Biochemist: The target is a YgjP-like metallopeptidase domain-containing protein from Commensalibacter: MLIPPCGGSNPPTPAILYYDIIVPFKICFILDYPVKHFDFSCKNQKFNCQLHLTHNHNRNRITLEITTDKIIKIKAHPSVSHQRVLEILDYHKNWIFTNPIFQESHYQYINHEKHLYLRHLYPLKILKITNQAQTIQLIDHHIAITVRENFPSSIYSMLQNWYKFEALEVFSERLSLLKSRIC

The starting minibinder is: MKKLKFKLEKLPLGGLTIEAYLQGMEEFERFVEELAESADNIEVEVYEEDGNIYFTVSFEEEE

Computed backbone of the complex, before any changes:
């Protein structure tokens, strides 16, 4: 039996954003371009980059991934210029610079530990409860968590779900604004 | 009519911070704004399916 690809207790890793255009196409043997290595400099810090060009990548997409070995992996169609890659890296520089992978932080998920929310760091305030619903919310400049069992994996799961739900709320508002801007 | 589907990929070894979610939204917004220069009747949607977040845009090319 194959293990599902999703693991609930995994440590945080950087997100990948990509677009996918689903079209039927005939797969042909195509040699990929050699991986291009270069450095991206931001705020007096150098980041190792690998550019992977392939004809199978969407022409309208550049995919950025930060790997656990501290490499920025870029995937793009060969028609994408190097200058355009640099522009995309510069546009996302705050995400790159603040990424936990490059800060070498390892979260322990304990009380008072500072966690990122909307570009600010907030300490956790963890309270153990019994016979009550578990909660997580931002109060008094703390990420306040009430939990039945204070294990790192429990705190991790609550934070991951909270980040997702908070993002979905923001997405609804942002989509409404986007729609009004493109009318 | 065309429809594009975008996935905010969840890595197998970890999760997403809210900053990653928001950066993905910003990239989608920029794409749609560029699309609007040459397309009409644009409809956008976000939804969750199997623990993943997807964005879709439907549109008609001008003319």
């Amino acid at each position: 039996m194959l293990i599902p690809p999703c693991g609930g207790s995994n440590p945080p890793t950087p997100a990948i954003l990509y677009y996918d255009i689903i079209v039927p196409f005939k797969i042909c043997f195509i040699l990929d371009y050699p991986v291009k290595h270069f450095d991206f400099s931001c705020k007096n810090q150098k980041f190792n980059c690998q550019l992977h060009l392939t004809h199978n990548h969407n022409r309208n997409r550049i995919t950025l991934e930060i790997t656990t070995d501290k490499i920025i992996k870029i995937k793009a169609h060969p028609s994408v210029s190097h200058q355009r890659v640099l522009e995309i890296l510069d546009y996302h520089k705050n995400w790159i610079f603040t990424n936990p992978i490059f800060q070498e932080s390892h979260y322990q998920y304990i009380n008072h530990e500072k966690h990122l929310y909307l570009r600010h760091l907030y300490p956790l305030k963890i309270l153990k409860i019994t016979n009550q619903a578990q909660t997580i919310q931002l109060i008094d400049h703390h990420i306040a968590i009430t939990v039945r069992e204070n294990f790192p994996s429990s705190i991790y799961s609550m934070l991951q779900n909270w980040y997702k739900f908070e993002a979905l709320e923001v997405f609804s508002e942002r989509l409404s604004l986007l729609k009004s801007r493109i009318c | 009519m065309k429809k594009l589907k975008f996935k905010l990929e969840k890595l197998p070894l970890g999760g997403l911070t809210i900053e990653a979610y928001l950066q993905g939204m910003e990239e989608f917004e920029r794409f749609v704004e560029e699309l609007a220069e040459s397309a009409d009747n644009i409809e956008v949607e976000v939804y969750e399916e199997d623990g993943n977040i997807y964005f879709t845009v439907s549109f008609e090319e001008e003319e």

None of these binders has been made or tested, so all structures and binding effects are predictions.

True or false: the F6M/T17A/E33D variant is predicted to bind less tightly than our baseline, the starting design.

Structural biologist: True, so we keep the baseline. There, binder E33 lies against target L178 and forms a salt bridge with R181, while binder F6 and T17 graze target Y19 and Y163, respectively. The variant cannot be placed reliably, and no single mutation can be blamed.

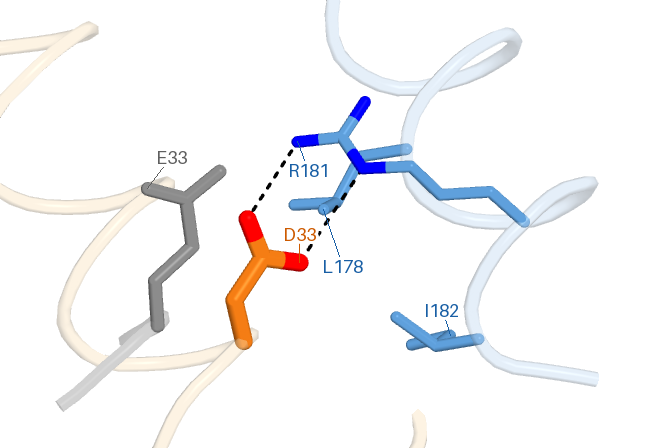
E33D beside target L178, R181 and I182, with the old side chain gray, the new one orange and target residues blue. The close-ups each come from a single predicted structure, whose polar contacts are dashed; the discussion ignores those that don't recur across predictions.

Biochemist: True or false: L8M/I18V/E33D would boost predicted affinity.

Structural biologist: False; it stays about level, and the baseline stands. Binder V18 keeps target Y117 and Y163 but loses L118, E166 and A167, while binder M8 gains target F171, perhaps compensating. The shorter D33 still pairs with target R181, suggesting that E33D alone does not explain the previous round.

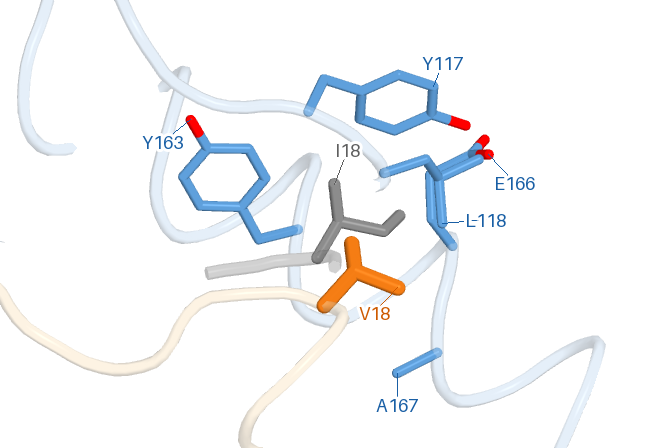
I18V with target Y117, L118, Y163, E166 and A167.

Biochemist: Is modelled complex formation favored or disfavored by E9A/Q23E?

Structural biologist: Neither, so both mutations are dropped. The binder shifts, but neither position holds a steady target contact before or after, which probably explains why the charge changes matter little.

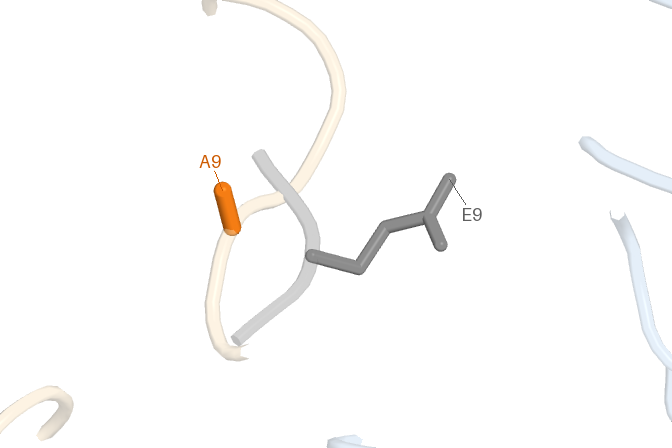
E9A, with the old binder superimposed on the new pose and no target residue near enough to draw.

Biochemist: Would you expect Y21R/L22F to loosen the binder's hold?

Structural biologist: Yes, the predicted hold is far looser, so we discard them. In the baseline, binder Y21 nestles against target Y163, K164, A167 and F171, and binder L22 meets target V170. Positive charge near that lysine, or extra bulk at position 22, could disrupt this largely hydrophobic patch, but the variant gives no dependable structure to check.

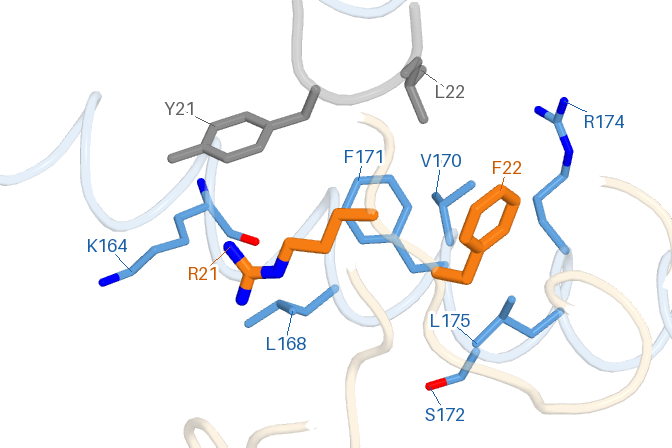
Y21R/L22F overlaid on the earlier pose, with target K164, L168, V170, F171, S172, R174 and L175.

Biochemist: True or false: E29K/I53Y is predicted to bind less tightly than the baseline.

Structural biologist: True, by a wide margin, and neither is kept. Binder E29 forms a salt bridge with target R174, which lysine would probably repel. Binder I53 fits against target K164, L168 and F171, where tyrosine may be too large. The variant's placement is uncertain, and either mutation could be responsible.

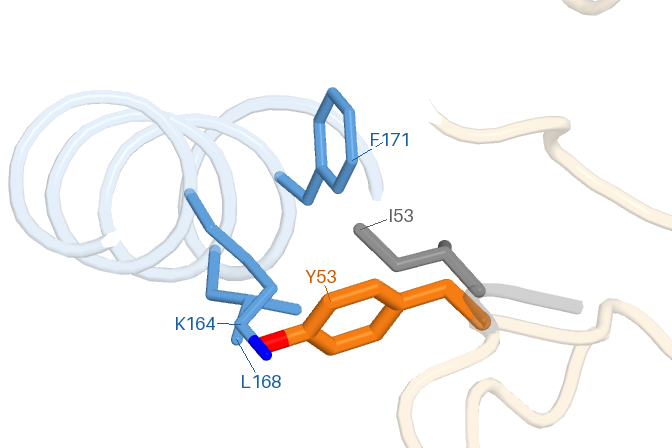
I53Y overlaid on the earlier pose, with target K164, L168 and F171.

Biochemist: True or false: F31E would raise computed affinity.

Structural biologist: False; it is roughly unchanged, so F31 stays. Exchanging an aromatic ring for a carboxylate is drastic chemistry, but neither side chain steadily engages the target from this helix position.

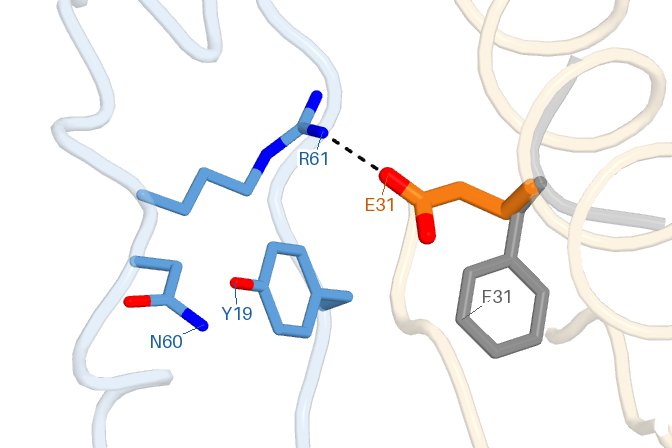
F31E with target Y19, N60 and R61.

Biochemist: Does L8E/E27Y favor or disfavor the predicted complex?

Structural biologist: Neither, and the baseline remains. Binder Y27 adds a hydrogen bond to target H92 and leans on W95, where the glutamate had no lasting partner. Position 8 stays unengaged. The contacts do not explain why the additions bring no gain.

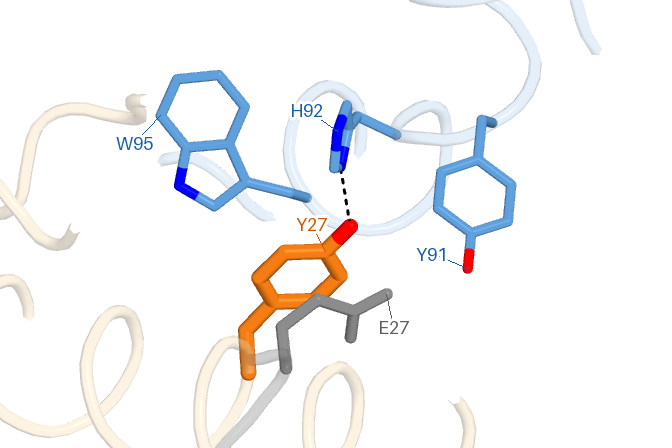
E27Y with target Y91, H92 and W95, the old binder superimposed on the new pose.

Biochemist: Would you expect L11E/G24I to loosen the hold?

Structural biologist: No, the modelled hold is about the same, and we keep neither. Loop position 11 and helix position 24 lack steady target contacts either way. As the binder shifts, its V44 loses packing with target L178, and its E48 with target K164, at no evident net cost.

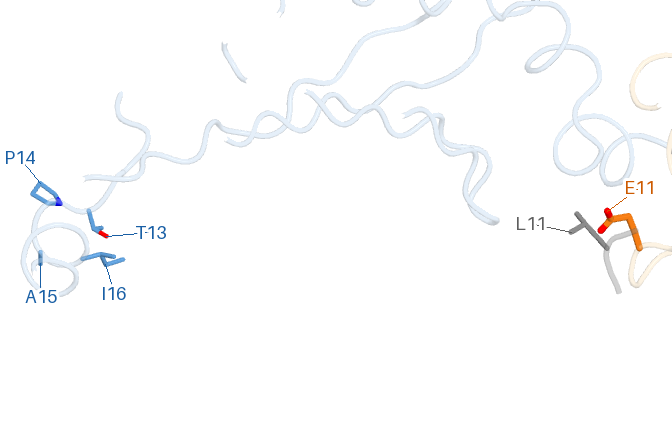
L11E with target T13, P14, A15 and I16.

Biochemist: True or false: I18L/G24M is expected to bind less tightly than the baseline.

Structural biologist: False; it is predicted to bind more tightly and becomes the baseline. Binder L18 meets the same target residues as isoleucine: Y117, L118, Y163, E166 and A167. Binder M24 brushes target A15 and I16, and a shift gives binder G51 a backbone hydrogen bond to target K164. Leucine's different branching may fit better, and both substitutions generally favor a helix, but their contributions cannot be separated.

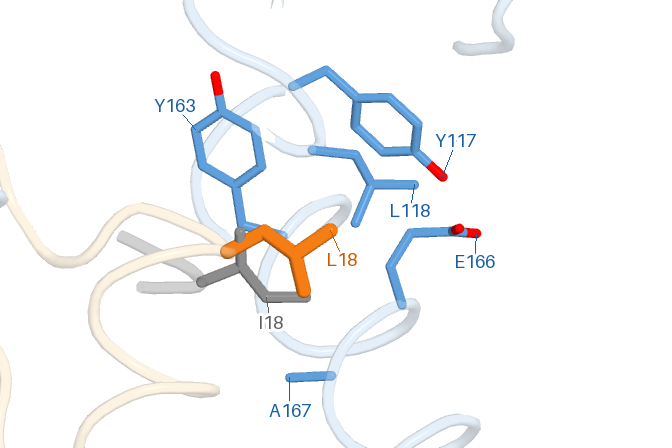
I18L with target Y117, L118, Y163, E166 and A167.

Biochemist: True or false: adding Y21S would boost predicted affinity.

Structural biologist: False; it goes down, so Y21 stays. Of the ring's target partners, Y163, K164, A167 and F171, serine retains only F171. Binder G15 and L16 also lose their backbone hydrogen bonds to target Y156 and Q160. The large ring probably helps seat this end of the helix.

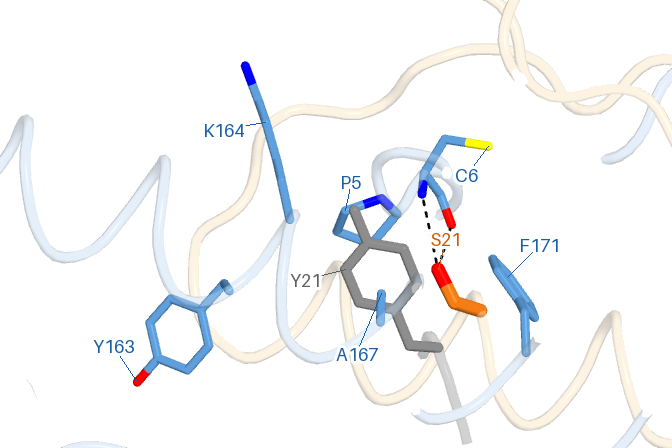
Y21S with target P5, C6, Y163, K164, A167 and F171.

Biochemist: Is complex formation favored or disfavored by L22R/V32A/E45A?

Structural biologist: Strongly disfavored in the prediction, so the baseline holds. Binder L22 normally rests on target V170, and binder V32 on target L178 and I182, while binder E45 only skims target L175. Charging one hydrophobic contact and shrinking another could undermine the helix's grip, though no trustworthy arrangement emerges to confirm it.

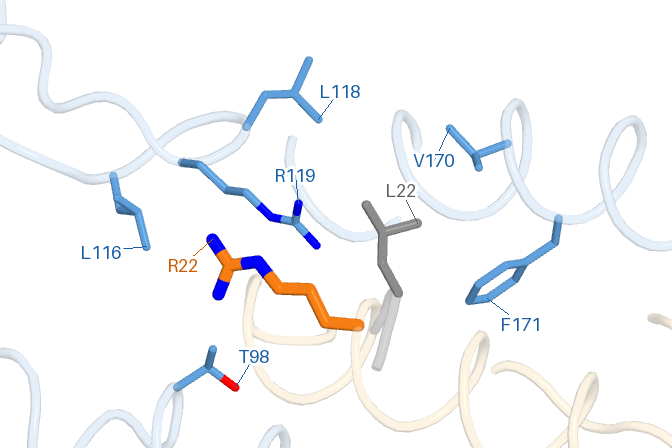
L22R overlaid on the earlier pose, with target T98, L116, L118, R119, V170 and F171.

Biochemist: Would you expect V44W to loosen the hold?

Structural biologist: Yes, the predicted hold loosens, and valine stays. From the binder's second strand, tryptophan keeps valine's contacts with target L175, L178 and K179, adds I182, and hydrogen-bonds to the L175 backbone. However, the binder moves and its I42 loses target I182. The bulky ring may be displacing a neighbor, so touching more residues need not help.

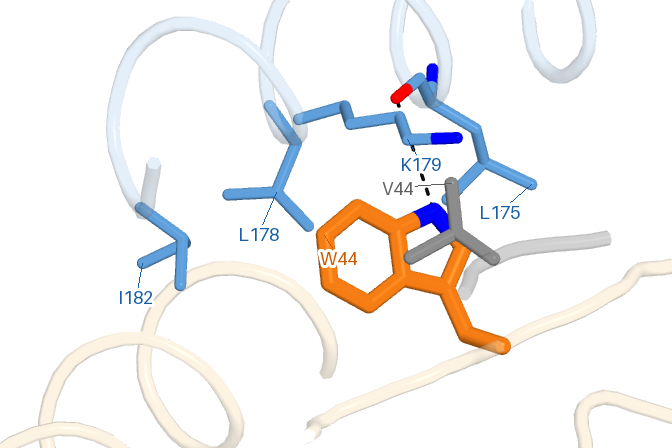
V44W with target L175, L178, K179 and I182.

Biochemist: True or false: L8H/M25L/E29D is modelled to bind less tightly than the baseline.

Structural biologist: True, much less, so the set is dropped. In the baseline, binder L8 and M25 both touch target F171, with M25 also reaching target R174 and L175. Binder E29 pairs with that arginine. Histidine may be too polar, or aspartate too short, but without a credible pose the cause remains open.

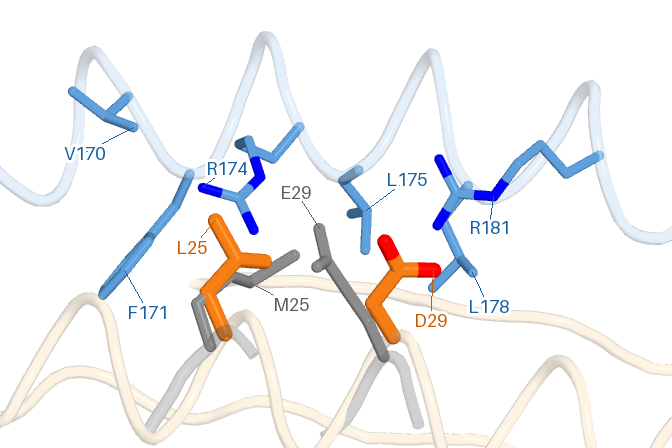
M25L/E29D overlaid on the earlier pose, with target V170, F171, R174, L175, L178 and R181.

Biochemist: True or false: E19D would boost computed affinity.

Structural biologist: True, it goes up, and E19D joins the baseline. Both side chains sit against target L116 and L118 and hydrogen-bond to the backbone of L118 and R119. The contacts alone do not explain the gain, though the shorter aspartate may give up less flexibility in making those bonds.

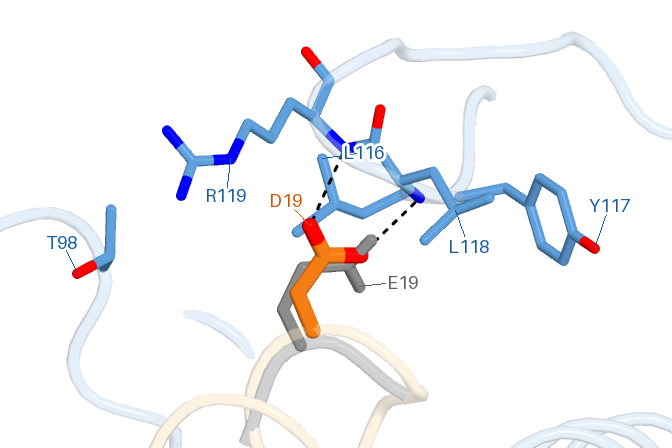
E19D with target T98, L116, Y117, L118 and R119.

Biochemist: Is the predicted complex favored or disfavored by G14D/M25L/V44P?

Structural biologist: Favored, and all three are carried forward. Binder L25 keeps methionine's contacts with target F171, R174 and L175, so leucine is acceptable here despite the L8H/M25L/E29D round. Binder P44 retains only target K179, and binder D14 just grazes target Y163. As the binder resettles, its L13 gains target Y163 and K164 and its L18 gains target F171, although its L16 loses the hydrogen bond to target Q160. That repacking may explain the gain, but no single mutation can take credit.

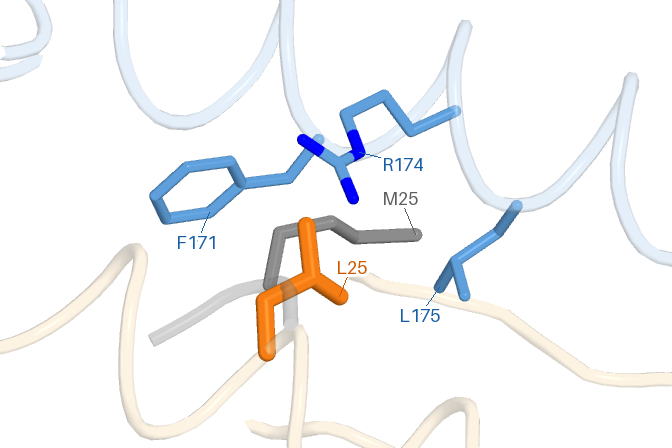
M25L with target F171, R174 and L175.

Biochemist: Which design is best overall?

Structural biologist: The one carrying G14D/I18L/E19D/G24M/M25L/V44P. It is predicted to bind far better than the starting design, with a confidently modelled interface: MKKLKFKLEKLPLDGLTLDAYLQMLEEFERFVEELAESADNIEPEVYEEDGNIYFTVSFEEEE

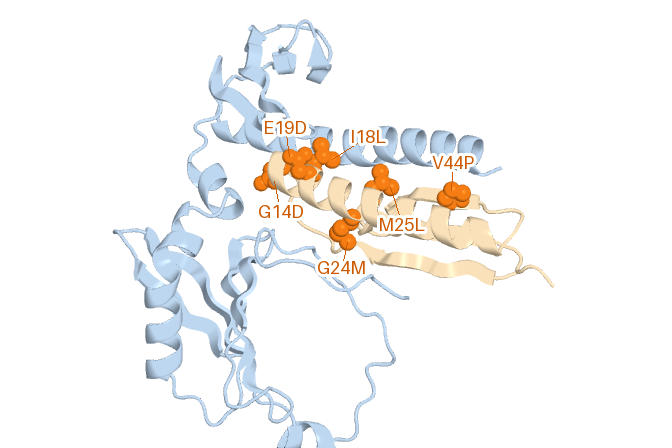
The final complex, with the target pale blue, the binder pale orange and side chains that differ from the start as orange spheres.

Biochemist: What does this target want from a binder?

Structural biologist: The predictions favor a hydrophobic helix face, with binder L18, Y21, L22 and L25 gathered around target F171, and binder V32 and A36 extending to target L178 and I182. From the strands, binder V46 and F55 also meet target F171, while binder I53 covers target L168.

They also favor well-placed acids: aspartate over glutamate at binder position 19, against the backbone of target L118 and R119, and binder E26, E29, E33 and E43 opposite target R119, R174, R181 and K179, respectively.

They argue against serine at binder position 21 and tryptophan at 44. Positive charge at 21, 22 or 29 also looks risky, though that evidence comes only from combined mutations. Changing charges at positions with no steady target contact makes little predicted difference.